# An antibody Fv against diphthine synthase

The target was diphthine synthase (DPH5) from Nitrososphaerota.

Target sequence: MHFTESDAINVLTKCLDKPSDNSSKIKNISVQMIEKYVPMVRKALEDIRPLYNDSKEFQEVFENAELYINDAENFLKQGKDETAVLSIGYADGLVDALRIAKGIDPKM

Starting Fv, numbered sequentially along each chain: VH: QVQLQQPGAELVKPGASVKLSCKASGYNFTRHSMNWVKQRPGQGLEWIGNIRTPLLIPNYNEKFKRKATLTVDTSSSTAYMQLSSLTSDDSAVYYCVRFSYSGYSLGYWGQGTLVTVSA VL: DIVMTQAAPSVSVTPGESVSISCRSSKSLVTSSGTIYLYWFLQRPGQSPQLLIYRVSNRYSGVPDRFSGSGSGTAFTLRISRVEAEDVGVYYCLQNSFYPYTFGAGTKLELK

This is the structural model for those sequences.
């Protein structure tokens, strides 16, 4: 049973919390989370890539994940913290799906 | 074969708005971003912004933030850019551009739409 | 905004000879991953731009090997060996390492 891009998108939408009324504290937490999270997601993406060995079906998934990882950093610089969190969460969801499809524990 | 189809020309009056289309085919539209680029006659290229699928998050060059509005219709595989409050400075060719995995950026260009703003 | 400078607005070259086109950025284009998203495009007269080089030095599919890119940090070069008539046009560099994405002003390649 193979995990599709549509499946990954559905999983992503379940992972995001709404901002609280204390948006200043939430923005600071989001920045710290992104700074730690982006390198982890990027490494995980690069680690799984060889297992897909240039599969044409999944090449676009890898491209999409890479672009959203890069966007998360740029959205933080623009002060768009919620969009940055959404972008990295989407990319992390794609990487988790790719790991699951290969029998690898996504949260190691 | 990837194709981005744009109308060849639009003639519009100052102060009006125009909505430019970019019809995509030959790939899964929901897996790629769409970028828009402006080129005034005899001049260089300017990035206007993009919208990335599937999250449909638009991102604008600040210079164009109040000029352009980017949307997509995934059911028709069509990207749109609305330009508002047109002036002669908006007369240009407008390209839509898609990322390619093999190019990692901006590998497929539409033919461009020439927008002419005249009284 | 990162300014991309192509110092030469035009270059002239004898067919069969080589030419280099320079592009400089006002800030380092190195992203947090170490990747540099620097691209070269050719726009032939009356045509849309076409991608030649992505990520500094990688040739796009179908681009002849007489086109090569190099550079680091803030300084980038497109080299065209054995220039042919079909190479005439305007060459643009683009960075999309950081928003907003920005182009150089272009360098027109002419024969002679």
């Amino acid at each position: 049973m193979h995990f599709t891009e549509s499946d990954a998108i559905n999983v992503l939408t379940k992972c995001l919390d709404k901002p609280s009324d204390n948006s200043s504290k939430i923005k600071n937490i989001s920045v710290q989370m992104i700074e730690k999270y982006v390198p982890m997601v990027r490494k995980a993406l690069e680690d799984i890539r060889p297992l897909y060995n240039d599969s044409k079906e999944f090449q676009e998934v890898f491209e999409n994940a890479e672009l959203y990882i890069n966007d998360a950093e740029n959205f933080l610089k623009q002060g768009k913290d919620e969009t940055a969190v959404l972008s990295i969460g989407y990319a992390d969801g794609l990487v988790d799906a790719l790991r699951i499809a290969k029998g690898i524990d996504p949260k190691m | 074969q990837v194709q981005l189809q744009q109308p060849g020309a639009e003639l519009v009056k100052p102060g009006a708005s125009v909505k430019l289309s970019c019809k995509a085919s030959g790939y899964n539209f929901t897996r790629h971003s769409m970028n828009w680029v402006k080129q005034r006659p005899g001049q260089g290229l300017e990035w206007i912004g993009n919208i990335r699928t599937p999250l449909l998050i638009p991102n604008y060059n600040e210079k164009f933030k109040r000029k352009a509005t980017l949307t997509v219709d995934t059911s028709s595989s069509t990207a749109y850019m609305q330009l508002s409050s047109l002036t002669s400075d908006d007369s240009a060719v407008y390209y839509c551009v898609r990322f390619s995995y093999s190019g990692y950026s901006l590998g497929y260009w539409g033919q461009g739409t020439l927008v002419t703003v005249s009284a | 905004d990162i300014v991309m400078t192509q110092a030469a607005p035009s270059v002239s070259v004898t067919p069969g000879e080589s030419v280099s086109i320079s592009c400089r950025s006002s800030k380092s284009l190195v992203t947090s991953s170490g990747t540099i998203y620097l691209y070269w495009f050719l726009q032939r007269p009356g045509q849309s731009p076409q991608l030649l080089i992505y990520r500094v030095s990688n040739r796009y599919s179908g681009v002849p090997d007489r086109f090569s890119g190099s550079g680091s940090g803030t300084a980038f070069t497109l080299r065209i060996s054995r220039v042919e008539a079909e190479d005439v046009g305007v060459y643009y560099c683009l960075q999309n390492s950081f928003y907003p994405y920005t182009f150089g002003a272009g360098t027109k390649l002419e024969l002679k």

All structures and binding effects described here were computed by a prediction model, not measured in a laboratory.

## CDR-H1, CDR-H2 and CDR-L3

The first candidate was heavy N28T, in CDR-H1, where the asparagine only grazed target E60. The variant's predicted engagement with the target held steady. The threonine hydrogen-bonded to E60, but an exposed bond that competes with water may be worth little. The starting design remained the baseline, the best design so far.

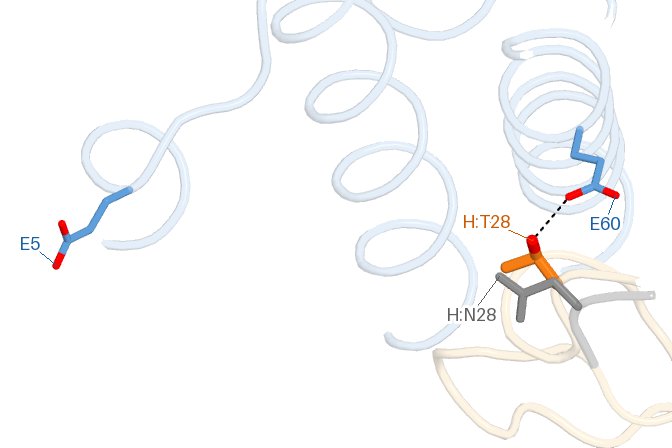
Heavy N28T near target E5 and E60, with the old side chain gray, the new one orange and target residues blue. Throughout, dashed lines are the polar contacts of just the one model drawn; the description keeps to bonds found in a majority of the models.

Light Y99R, in CDR-L3, replaced a tyrosine that hydrogen-bonded to target D71 and lay against N74. Swapped into the baseline, it impaired predicted binding and was dropped. The model found no reliable pose. Arginine could in principle pair with D71, but the flat ring probably mattered more than a charge.

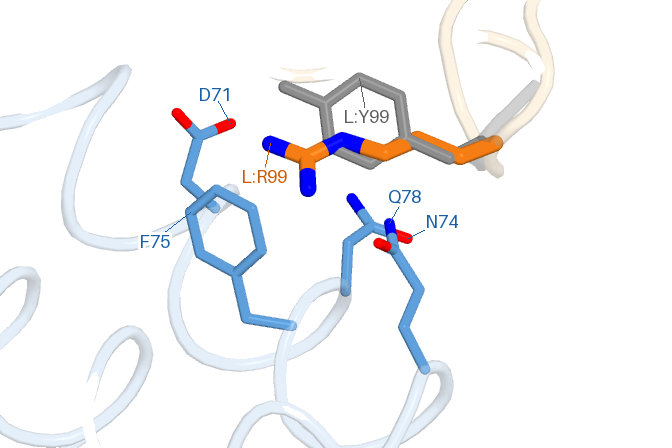
Light Y99R beside target D71, N74, F75 and Q78.

Heavy L55W altered a CDR-H2 leucine that nestled against target Y68, L86 and Y90 and made a backbone hydrogen bond to Y68. Predicted binding went down, and the leucine stayed. The variant had no dependable placement; perhaps an indole was too bulky for this hydrophobic patch.

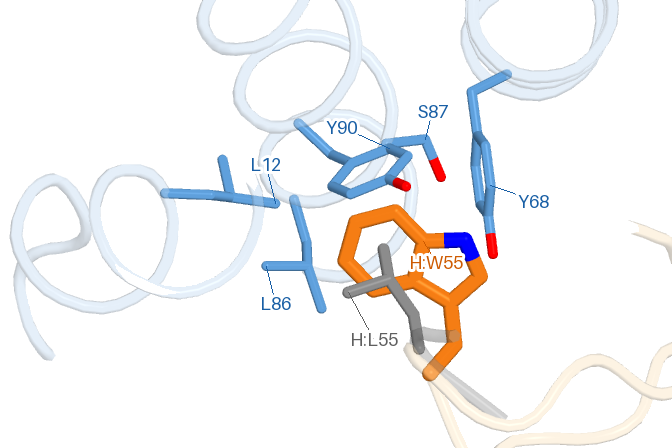
Heavy L55W among target Y68, L86 and Y90.

The next candidate combined heavy N28D with light Y101N, whose original residues brushed target E60 and D71, respectively. Its engagement likely faded in the model, and neither swap was kept. The pose was uncertain. An aspartate might have repelled E60, or the light chain might have missed its ring, but the two effects could not be separated.

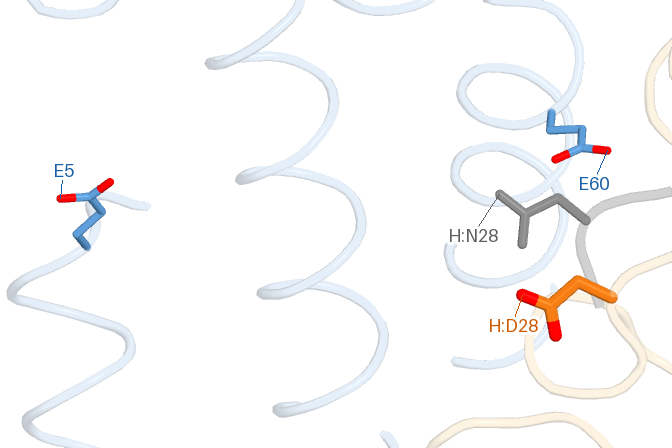
Heavy N28D near target E5 and E60.

Heavy L55F came with heavy N59V, changing the leucine on target Y68, L86 and Y90 and an asparagine resting on target F75. Together they weakened predicted binding and were set aside. No trustworthy pose emerged. A second aromatic at heavy 55 fitted the idea of crowding, though the valine could equally have been responsible.

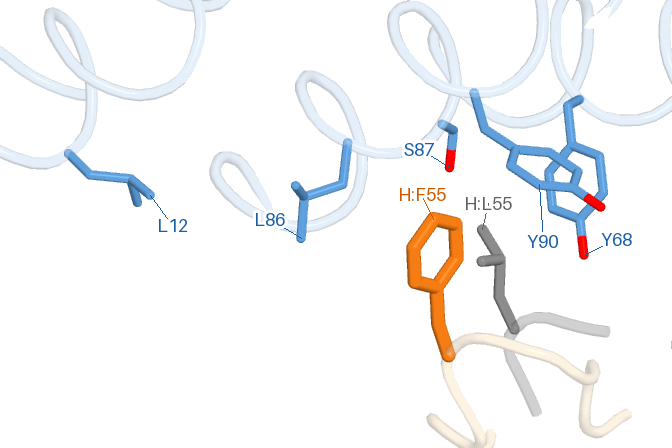
Heavy L55F among target Y68, L86 and Y90.

Light Y101I, on its own, removed the CDR-L3 tyrosine that skimmed target D71. Computed binding fell, so the baseline stood. The model could not place this variant with confidence, and so faint a contact did not explain the loss. The ring may have supported the loop or the pairing of the two chains.

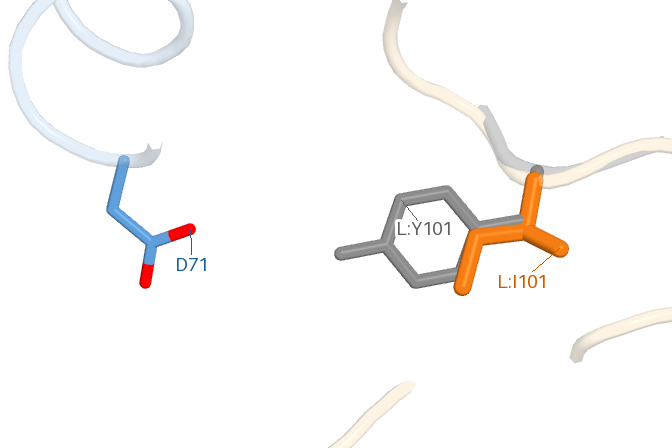
Light Y101I near target D71.

## The heavy loops along target E60 to Y68

Heavy H32Y and heavy F99N changed a CDR-H1 histidine lying against target E60 and a CDR-H3 phenylalanine just within reach of target E63 and L67. This variant was expected to engage more weakly and was not retained. Its pose was unresolved. Either a larger ring at heavy 32 or the loss of one at the base of CDR-H3 could have disturbed the loops.

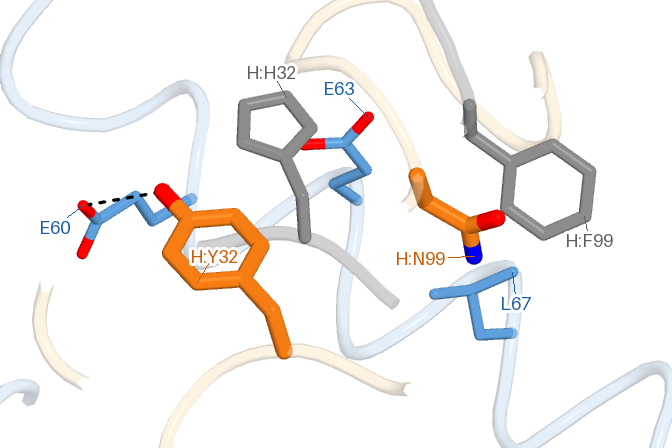
Heavy H32Y and F99N beside target E60, E63 and L67.

Heavy T53H was paired with heavy Y101I. The CDR-H2 threonine had a backbone hydrogen bond to target Y68, and the CDR-H3 tyrosine had one to target E63. Introduced into the baseline, the pair boosted predicted binding, and both were carried forward. The backbone bonds survived, and heavy I101 now leaned on target L67. Elsewhere, heavy N59 gained a hydrogen bond to target N74, while heavy R52 lost its packing against target D71. Isoleucine against leucine was a plausible hydrophobic gain, but neither swap was tested alone.

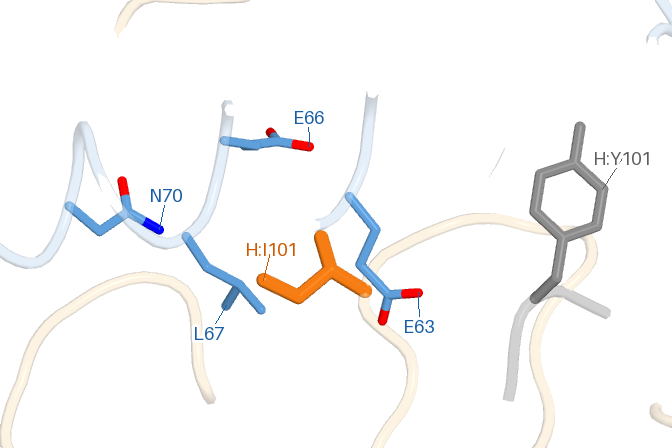
Heavy Y101I beside target E63, E66, L67 and N70.

## The light loops from target V38 to Q78

Light S32L, in CDR-L1, replaced a serine that in the current baseline hydrogen-bonded to target R42. Predicted binding rose sharply, and this became the baseline. The leucine settled against target E35, V38 and E73, with a backbone hydrogen bond to E73. It probably buried nonpolar surface that serine was too small to cover. Light T35 picked up a bond to target R42, heavy S102 made a backbone bond to target E63, and heavy Y104 reached target R49, although CDR-H2 gave up some contacts.

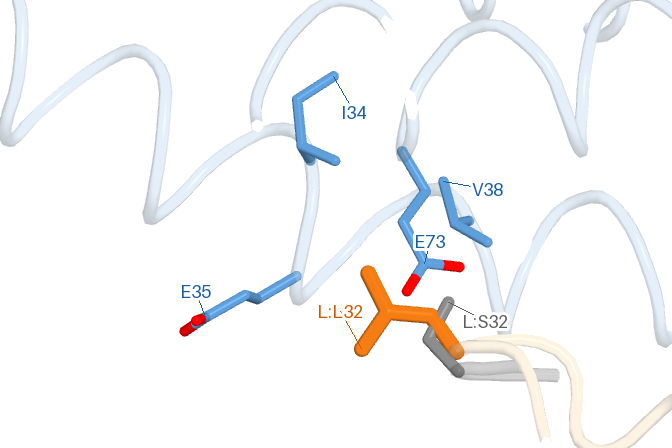
Light S32L among target I34, E35, V38 and E73.

Light Y99R then returned in this new setting, where the tyrosine lay across target D71, N74 and Q78, hydrogen-bonding to D71 and, through the backbone, to N74. The variant's modelled engagement collapsed, and it was discarded. Again there was no credible pose, suggesting that a flexible, charged chain could not stand in for an aromatic face.

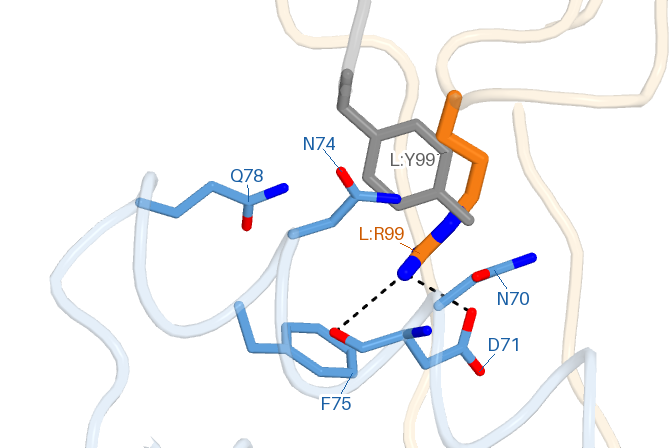
Light Y99R beside target N70, D71, N74, F75 and Q78.

Light S33K lengthened a CDR-L1 serine that sat against target R42. It left predicted binding about the same and was not adopted. The lysine reached target E46, R49 and E66, forming a salt bridge with E66 but approaching the like charge of R49. The pose shifted: CDR-H2 gained contacts, while light L32 lost its hold on target V38 and its backbone bond to E73. The gains and losses seemed to cancel.

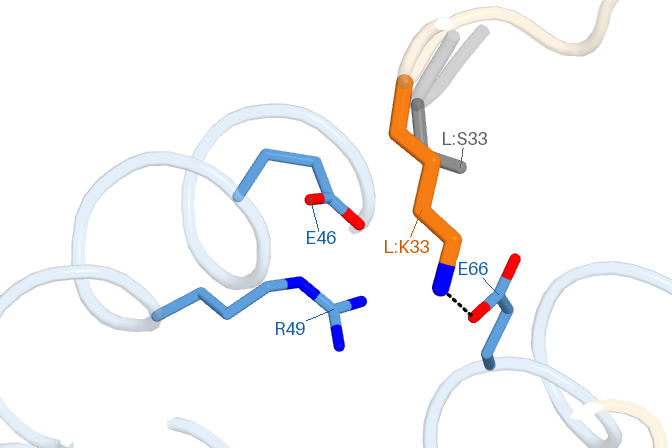
Light S33K among target E46, R49 and E66.

Light Y37L removed a CDR-L1 tyrosine that hydrogen-bonded to target R42 and E66 and pressed against E66 and N70. Computed binding stayed put, and the baseline kept its tyrosine. The leucine retained only the N70 contact, and light T35 lost its bond to target R42, while heavy N28 and R31 gained contacts around target E60 to N64. Those polar bonds were apparently dispensable, or else compensated.

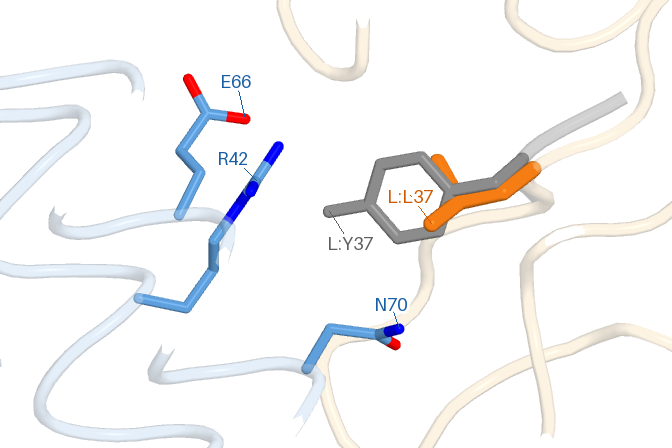
Light Y37L beside target R42, E66 and N70.

Light Y99W revisited the tyrosine spanning target D71, N74 and Q78. The variant's predicted engagement intensified, and the swap joined the baseline. Tryptophan gave up the hydrogen bond to D71, kept the packing and the backbone bond to N74, and extended onto target F75. Neighbouring light F98 also met target E73. Taken with the arginine results, this suggested that broad aromatic contact mattered more here than a polar partner for D71.

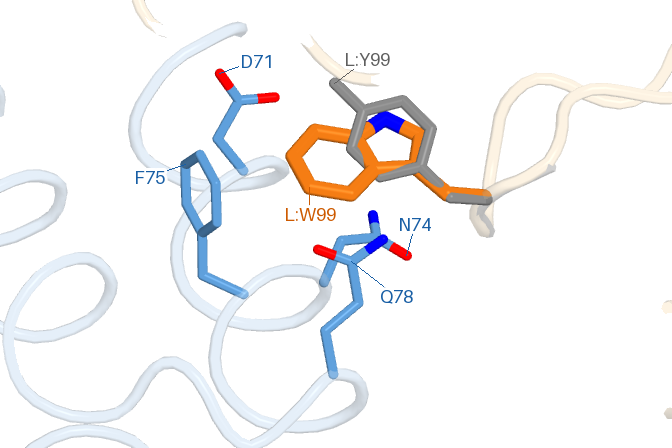
Light Y99W against target D71, N74, F75 and Q78.

## CDR-H3 and the surrounding loops

Heavy Y104T shortened a CDR-H3 tyrosine that rested on target R49 and Q59. Placed in the baseline, it made no real difference to predicted binding and was not kept. The threonine had no persistent target contact, and heavy I101 lost its packing on target E63. The ring's contacts therefore probably contributed little.

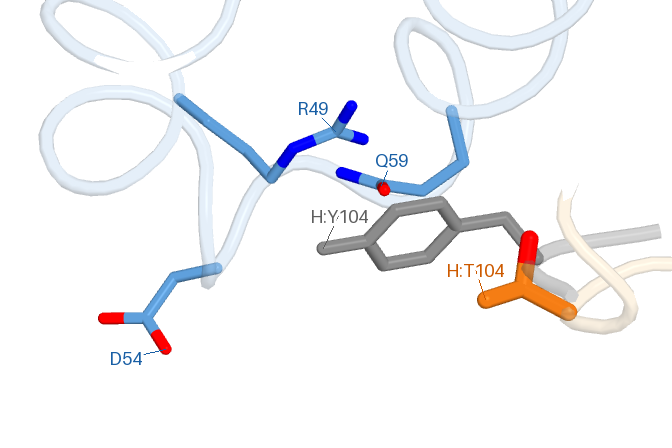
Heavy Y104T near target R49, D54 and Q59.

Heavy R52M and heavy Y104R changed that same tyrosine along with a CDR-H2 arginine that lay on target L67 and Y68 and formed a salt bridge with D71. Predicted binding dropped steeply, and both were rejected. The methionine touched target L67, Y68, D71 and F75, while heavy R104 reached N70 and took over the bridge to D71. Heavy I101 lost contact with target N70 and its packing on E63, and heavy S102 lost its backbone bond to E63. Moving the charge may have pulled CDR-H3 out of position, though neither swap could be blamed individually.

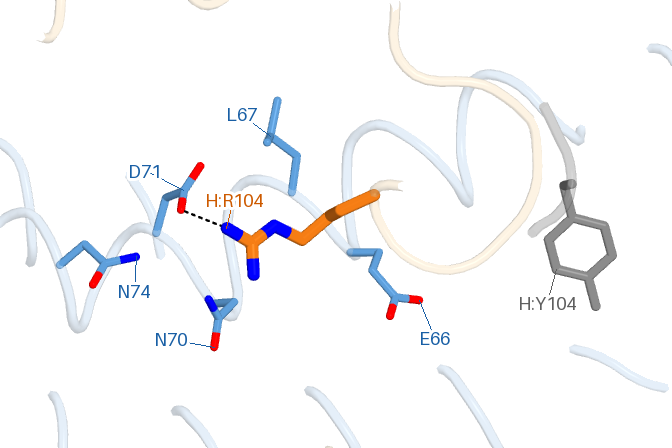
Heavy Y104R among target E66, L67, N70, D71 and N74.

Heavy Y104T reappeared with light T35V, removing both the ring on target R49 and Q59 and a CDR-L1 threonine hydrogen-bonded to target R42. Engagement was expected to remain much the same, and the baseline was unchanged. Heavy T104 again made no lasting contact, the valine merely grazed R42, and light S33 lost its bond to R42 as well. These hydrogen bonds appeared to carry little weight.

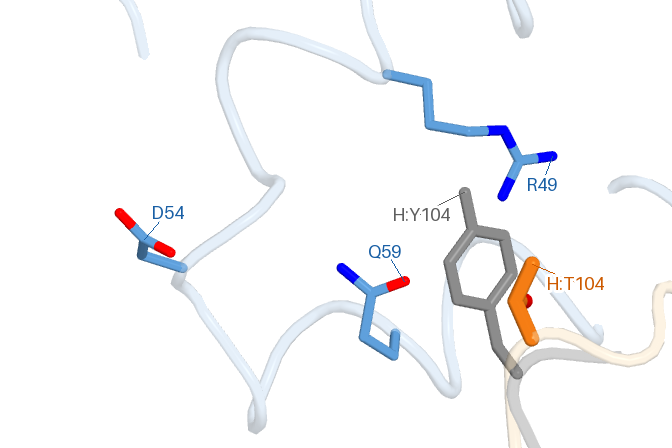
Heavy Y104T near target R49, D54 and Q59.

Heavy R31S and light L32A trimmed a CDR-H1 arginine lying against target E60 and the leucine on target V38 and E73. In the baseline, the pair severely impaired predicted binding and was dropped. No convincing pose remained. Losing the leucine was a likely cause, given the earlier gain over serine, but the arginine may also have mattered.

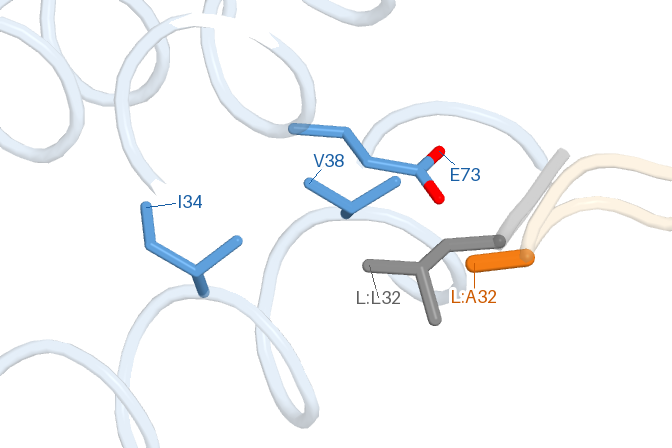
Light L32A beside target I34, V38 and E73.

## The interface as a whole

The best design carried heavy T53H, heavy Y101I, light S32L and light Y99W. It had a confidently modelled interface and was predicted to bind far better than the start.

Final Fv: VH: QVQLQQPGAELVKPGASVKLSCKASGYNFTRHSMNWVKQRPGQGLEWIGNIRHPLLIPNYNEKFKRKATLTVDTSSSTAYMQLSSLTSDDSAVYYCVRFSISGYSLGYWGQGTLVTVSA VL: DIVMTQAAPSVSVTPGESVSISCRSSKSLVTLSGTIYLYWFLQRPGQSPQLLIYRVSNRYSGVPDRFSGSGSGTAFTLRISRVEAEDVGVYYCLQNSFWPYTFGAGTKLELK

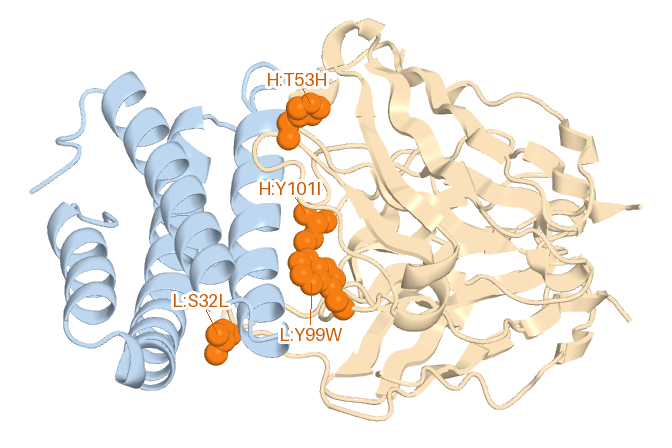
The final complex, with the target pale blue, the Fv pale orange and the side chains that differ from the start as orange spheres.

The predictions favored well-fitted nonpolar contacts on this helical face, despite its many charges. The clearest preferences were leucine at light 32, against target V38 and E73, and a broad aromatic at light 99, ideally tryptophan reaching target F75. They also favored isoleucine at heavy 101, on target L67, together with histidine at heavy 53, both retaining their backbone hydrogen bonds.

The modelled interface further relied on a compact hydrophobe, leucine, at heavy 55 against target Y68 and L86, and on tyrosine at light 101. Arginine at heavy 52, bridging to target D71, looked worth keeping, as did heavy R31, H32, N59 and F99, though each was changed only in a pair. Heavy 28 and 104 and light 33, 35 and 37 tolerated some substitution, and gaining or losing their contacts made little predicted difference.

The predictions argued against arginine at light 99, large rings at heavy 55, small residues at light 32, and moving the positive charge from heavy 52 to heavy 104.